# Exploring a minibinder for a PadR family regulator

The target is a PadR family transcriptional regulator from Cytophagia: MEKEHLGELEELILLLVVMLKEEAYGFAIRKALKDQANRTVTIGAVHGTVNRLEKKGFVESDMSDATEVRGGRRKRIFTVTASGKKALQKSQELKVSLWTQIPEFSLGNQ

The starting binder has 78 residues and three helices: SRAERERLAELTRFFFDLEGDLEDMPPEDSPAMRAIRRLAARYEREMRGLRADPGASPREQLRVAERIYREFMRVVEQ

The predicted pose of the binder on its target:
Amino acid sequence: MEKEHLGELEELILLLVVMLKEEAYGFAIRKALKDQANRTVTIGAVHGTVNRLEKKGFVESDMSDATEVRGGRRKRIFTVTASGKKALQKSQELKVSLWTQIPEFSLGNQ
Amino acid sequence: SRAERERLAELTRFFFDLEGDLEDMPPEDSPAMRAIRRLAARYEREMRGLRADPGASPREQLRVAERIYREFMRVVEQ
Repeated sequence: MEKEHLGELEELILLLVVMLKEEAYGFAIRKALKDQANRTVTIGAVHGTVNRLEKKGFVESDMSDATEVRGGRRKRIFTVTASGKKALQKSQELKVSLWTQIPEFSLGNQ
Repeated sequence: SRAERERLAELTRFFFDLEGDLEDMPPEDSPAMRAIRRLAARYEREMRGLRADPGASPREQLRVAERIYREFMRVVEQ
């Protein structure tokens, strides 16, 4: 099986990391999963998933300066790599391709 | 070895970041969250003990960190 396959949670987290820009740290990602994607997961699952994404080369990270927005503590901020963006694009393109091959979902049924 | 040192640093960062977020979260009481907090606390206790032990090696630190990490991943992947 190809190693670049994105699980559902991996895909959601990659999208949310892009959306969160310079504020994509673990707790913020978890909150966004609930608020933006209606998915409730543990903070542990977020960190575990991000760690796997980092090992795949889809995410990288660096420490930020402390701010009141992040509770006054320096946080590791995650960003999506070029490879991660390509993986997202590939995943979306596959879904679009399959969707258009289903007659019941195609506008061509008209 | 260099690979072993890099892996230990990676795991140290992983648990440091996790603990930082756990400190900032409101209390949450579920079986999964209790297990996560217990594993994070166990990591801190065991690694502190090893760093204070003149007989403990970096390789032993890595072995323990890897064991706790594997248990952590089993919990979060359920």

The site includes the target's helical residues G26, F27, R30, I43, G44, H47, G48 and N51, along with the basic R73, K75 and R76 on a loop and strand. Every structure and binding outcome here is a computer prediction, not a measurement.

## Round 1

Binder A52, in helix 2, has no lasting target contact. Does A to G at position 52 weaken or strengthen the predicted grip?

It strengthens it, and this variant becomes the current lead. Glycine makes no lasting contact either, so the interface offers no explanation.

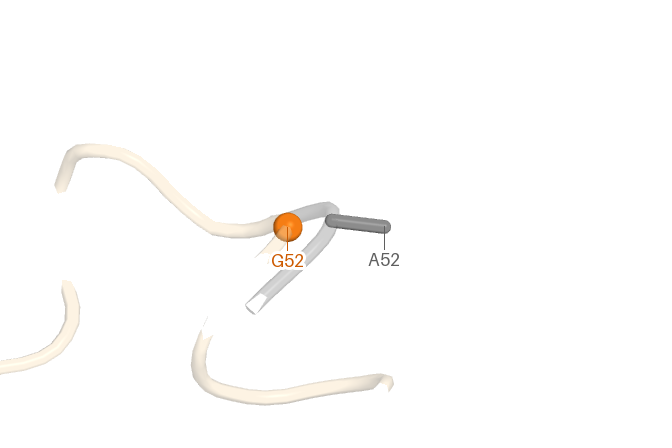
A to G at position 52, old side chain gray and new orange, with no target residues (otherwise blue) close enough to draw. Throughout, dashed lines are the polar contacts of just the one model drawn; some don't hold up in repeat predictions, and the text doesn't count them.

## Round 2

Binder E23, in helix 1, rests against target R73 in a salt bridge. What does E to G at position 23 do to binding?

It weakens predicted binding and is dropped. The bridge disappears, as do hydrogen bonds from binder G20 and D21 to target K75 and F27, respectively. Flexible glycine may loosen this end of the helix.

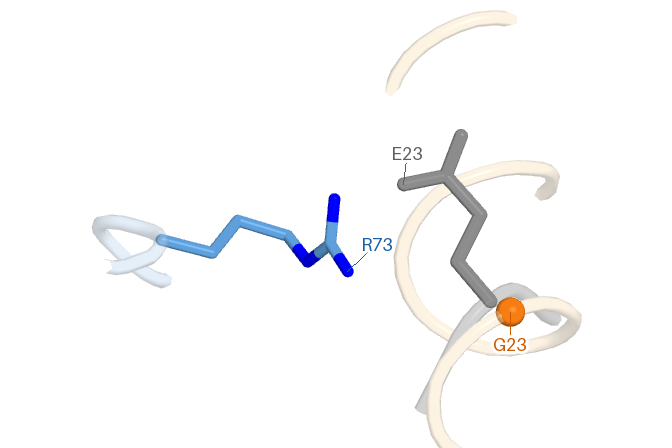
E to G at position 23, with target R73.

## Round 3

Binder D24, ending helix 1, forms salt bridges with target R73 and K75. Does D to N at position 24 leave binding better or worse than the current lead's?

Worse, as modelled, so aspartate stays. Asparagine only grazes target K75, and binder D21 also loses its bridge to that lysine. The neutral amide seems to offer little in exchange.

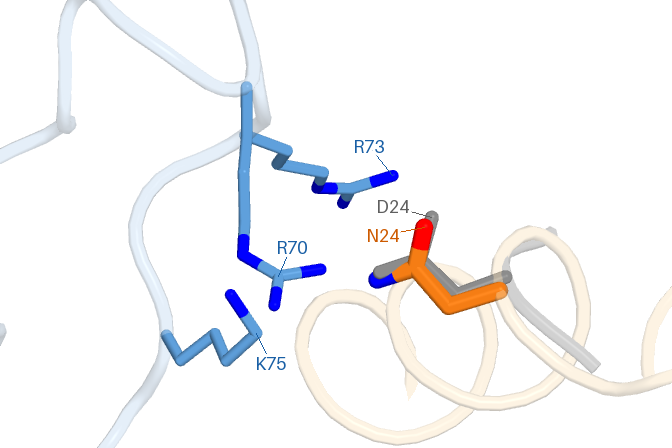
D to N at position 24, with target R70, R73 and K75.

## Round 4

Binder E23 still pairs with target R73. Is E to A at position 23 an upgrade?

No, more of a predicted sidegrade, and it is not kept. Alanine hardly reaches the arginine, suggesting that the bridge is dispensable and that glycine's problem is backbone flexibility.

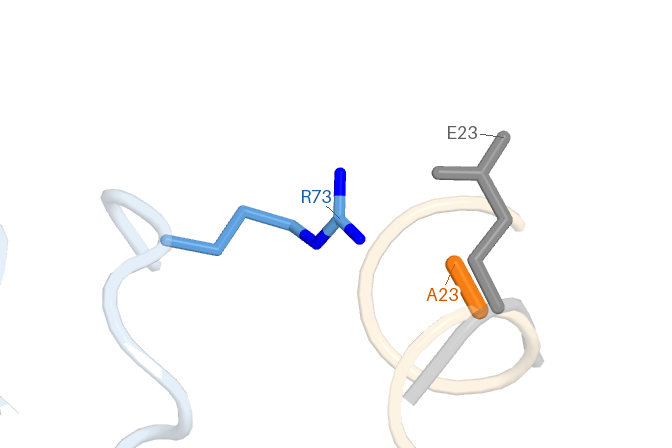
E to A at position 23, with target R73.

## Round 5

In binder helix 1, F14 lies against target H47, G48 and N51, F16 brushes target M63, and D24 bridges target R73 and K75. In helix 2, M33 contacts target T42 and I43. Do F to H at position 14, F to D at position 16, D to L at position 24 and M to E at position 33 together strengthen, weaken or preserve binding?

They strengthen it, by this estimate, and all carry forward. Binder H14 hydrogen-bonds to target N51, D16 has no steady partner, and L24 covers target Y25 and F27. Binder E33 keeps contact with target T42, bridges target R30 and hydrogen-bonds to the target's I43 backbone. The new nonpolar and polar pairings may both help, but no single mutation can take the credit.

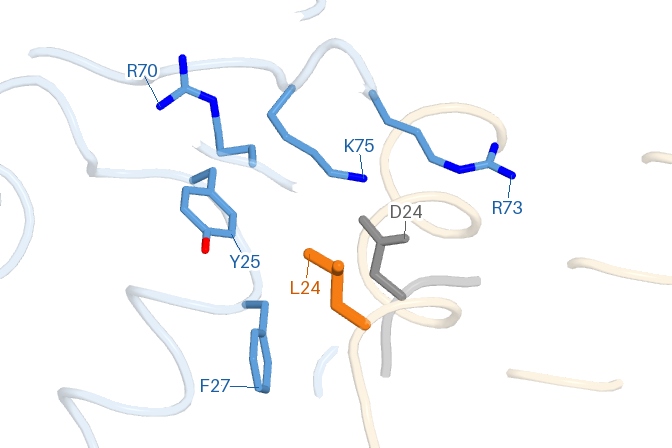
D to L at position 24, with target Y25, F27, R73 and K75.

## Round 6

Binder D17, in helix 1, forms a salt bridge with target R76. Does D to Q at position 17 tighten or loosen the grip?

It loosens the predicted grip greatly, so the current lead stands. Glutamine lies against target R76 and F78 without the bridge. The longer side chain may crowd this spot while offering no compensating charge.

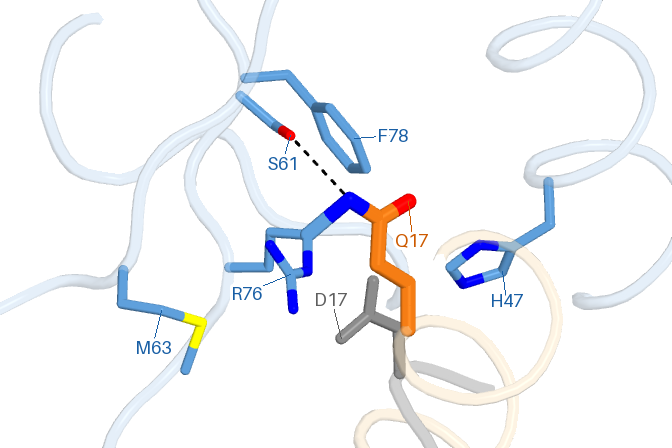
D to Q at position 17, with target H47, R76 and F78.

## Round 7

Binder M25, in the loop after helix 1, nestles among target F27, R30 and I43. What does M to Y at position 25 do to binding?

It sharply weakens predicted binding and is discarded. Of those partners, tyrosine retains only F27. A rigid ring probably cannot follow the surface as flexible methionine does.

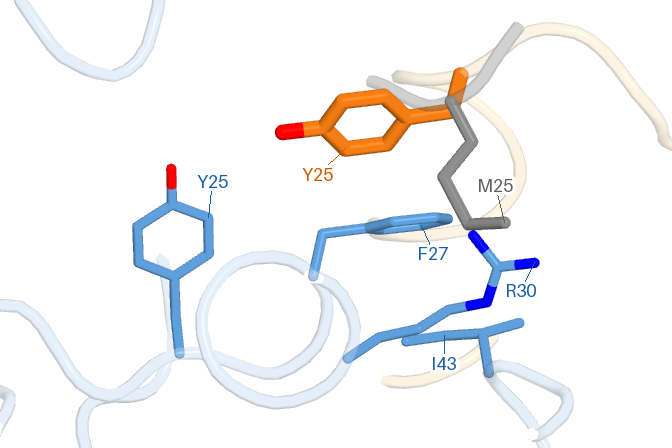
M to Y at binder position 25, with target Y25, F27, R30 and I43.

## Round 8

Binder L22, in helix 1, leans on target I43. With L to I at position 22, is binding better or worse?

Better, by prediction, making this the current lead. Isoleucine actually touches target I43 less, so the contacts leave the gain unexplained.

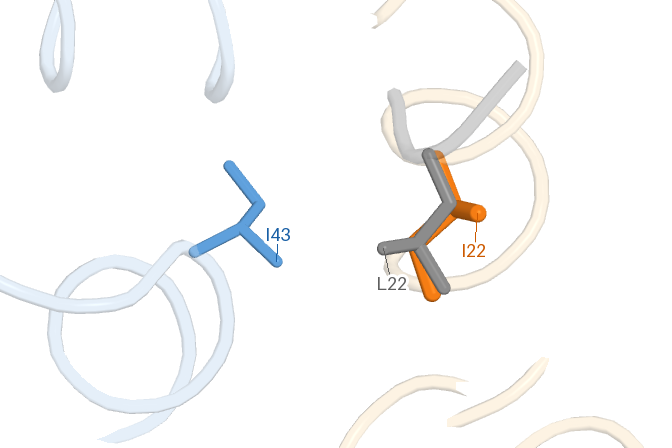
L to I at position 22, with target I43.

## Round 9

Binder R13, in helix 1, bridges target E54, hydrogen-bonds to target S61 and presses against the like-charged target R76. Binder L24 contacts target Y25 and K75, loop residue P26 grazes target F27, and V76 in helix 3 covers target G44 and A45. Is combining R to Y at position 13, L to S at position 24, P to M at position 26 and V to F at position 76 an upgrade?

No, a large predicted downgrade, and none is kept. The binder cannot be reliably placed on the target. Added bulk or lost contacts could be responsible, but the causes cannot be separated.

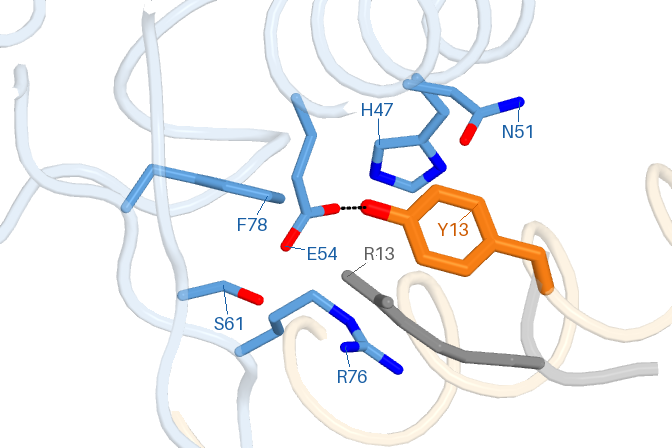
R to Y at position 13, with target E54, S61 and R76.

## Round 10

Binder E19, in helix 1, has no steady partner on the target. Would E to R at position 19 strengthen, weaken or preserve binding?

It preserves it, by this estimate, and glutamate stays. Arginine finds no partner either, which may be why reversing the charge matters so little.

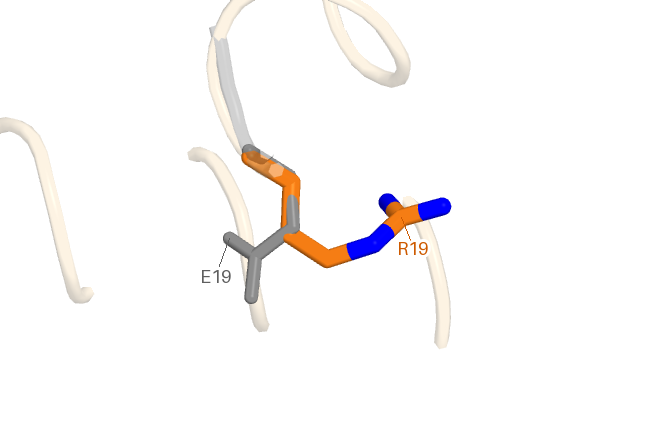
E to R at position 19, with no target residue near enough to show.

## Round 11

Binder E33 engages target R30, T42 and the I43 backbone. Does E to R at position 33 weaken or strengthen the grip?

It weakens the computed grip severely and is rejected. No dependable bound arrangement emerges. Repulsion from target R30, replacing attraction, is a plausible cause.

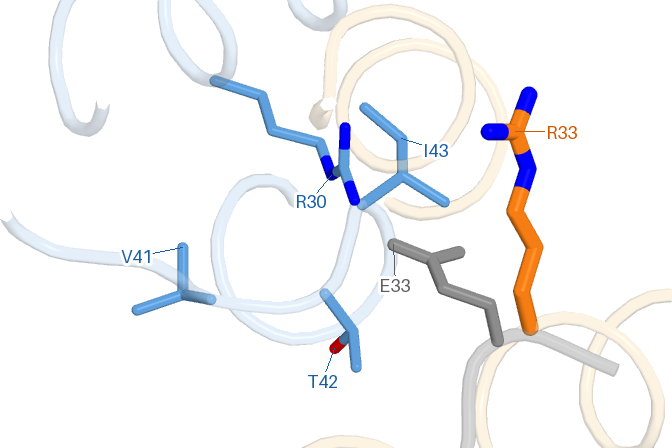
E to R at position 33, overlaid on the earlier pose, with target R30, T42 and I43.

## Round 12

Binder R13, P26, E33 and V76 retain the contacts described in rounds 9 and 11. What do R to Y at position 13, P to A at position 26, E to M at position 33 and V to L at position 76 do to binding?

They greatly weaken predicted binding, leaving the current lead unchanged. The binder shifts: its Y13 meets target M63 and R76, its L76 meets target T42 and G44, and its A26 and M33 make no lasting contact. Lost salt bridges to target R30, E54 and R76 may contribute, though no mutation is tested alone.

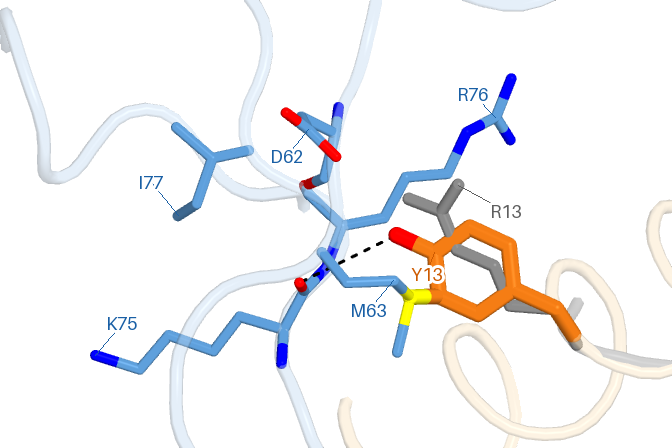
R to Y at position 13, the old binder overlaid on the new pose, with target M63, K75 and R76.

## Round 13

Binder D17 still bridges target R76. Does D to G at position 17 leave binding better or worse?

Better, as modelled, and glycine joins the current lead. It just brushes target H47, M63 and R76, while binder R13, E19 and F72 gain contacts with target M63, R73 and H47, respectively. Given glutamine's result, room may matter more than charge here: removing the side chain could let its neighbours settle.

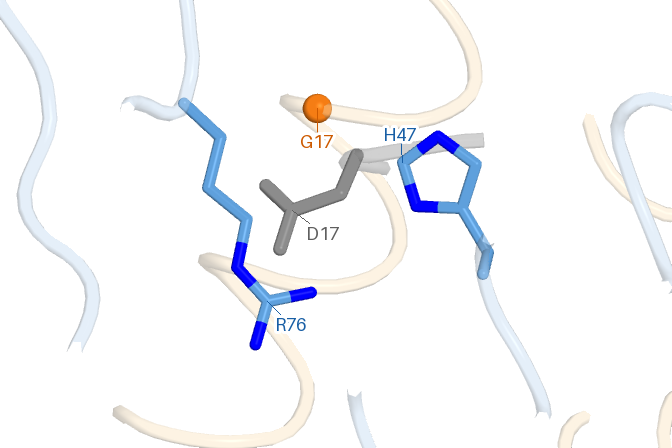
D to G at position 17, with target H47 and R76.

## Round 14

Binder E6, early in helix 1, makes no sustained target contact. Is E to A at position 6 an upgrade?

No, a predicted sidegrade, and it is left behind. Alanine is equally uninvolved, as expected outside the interface.

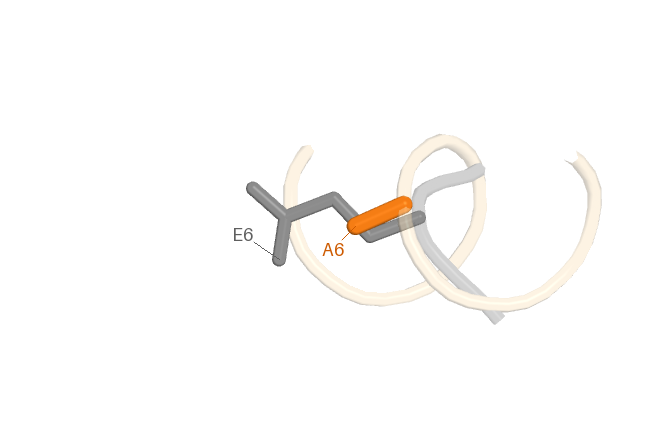
E to A at position 6, with no target residue in drawing range.

## Round 15

Binder Y69, in helix 3, hydrogen-bonds to target N51. Does Y to I at position 69 strengthen, weaken or preserve binding?

It weakens it, by this estimate, so tyrosine remains. Isoleucine lacks the hydroxyl and scarcely reaches the asparagine, while binder H14 shifts its hydrogen bonding from target N51 to target E54 and R76. Losing these bonds to N51 probably explains the decline.

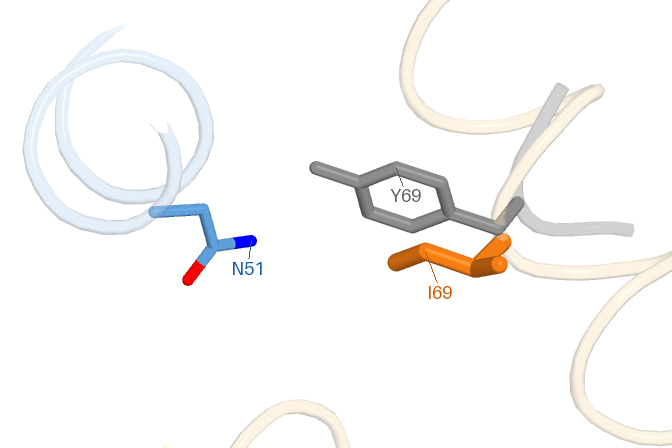
Y to I at position 69, with target N51.

## Round 16

Binder L24 rests on target Y25 and F27. Does L to P at position 24 tighten or loosen the grip?

It loosens the predicted grip drastically, and leucine stays. Proline leaves both rings and merely grazes target R70. Lacking a backbone NH, it may also distort the helix end.

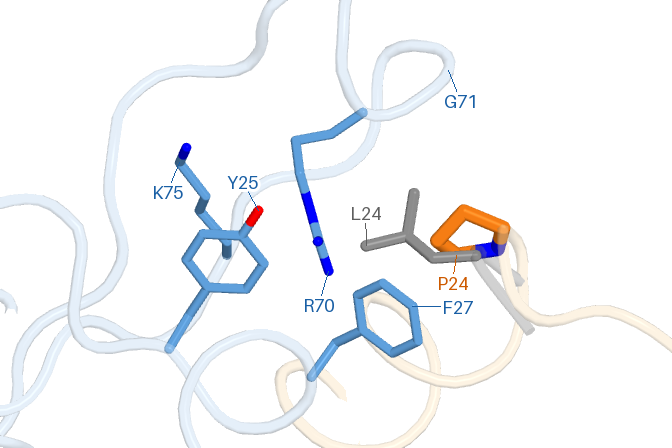
L to P at position 24, with target Y25, F27 and R70.

## What this target wants

The best design comes from round 13 and is predicted to bind far better than the start: SRAERERLAELTRHFDGLEGDIELMPPEDSPAERAIRRLAARYEREMRGLRGDPGASPREQLRVAERIYREFMRVVEQ

It carries the new residues H14, D16, G17, I22, L24, E33 and G52.

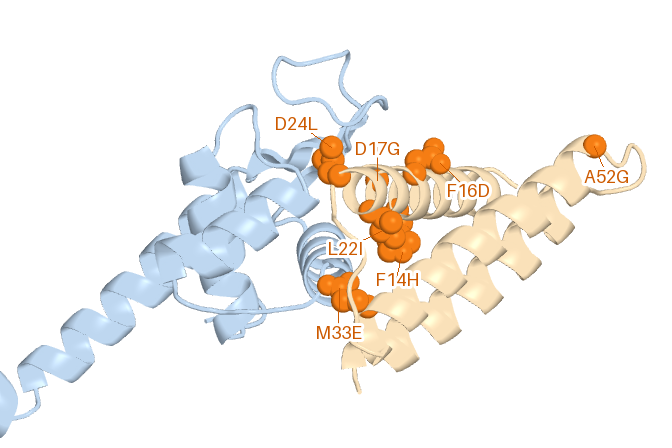
The final complex, target pale blue and binder pale orange, with side chains that differ from the start as orange spheres.

The predictions favor nonpolar cover for target Y25, F27 and I43, supplied by binder L24 and flexible M25. They also favor an acid at binder position 33 facing target R30, a hydrogen-bonding tyrosine at 69 facing target N51, and minimal bulk at 17. Binder I22 and G52 are favored for unclear reasons.

Other binder residues carry the modelled interface but remain untested. D21 hydrogen-bonds to target H47 and the backbone of target G26 and F27, while nonpolar L18, I36, F72 and V76 cover the target helix from I43 to G48.

In the binder, the predictions discourage glutamine at 17, glycine at 23, asparagine or proline at 24, tyrosine at 25, arginine at 33 and isoleucine at 69. Both combinations that include tyrosine at 13, a replaced P26 and a larger residue at 76 also fare poorly.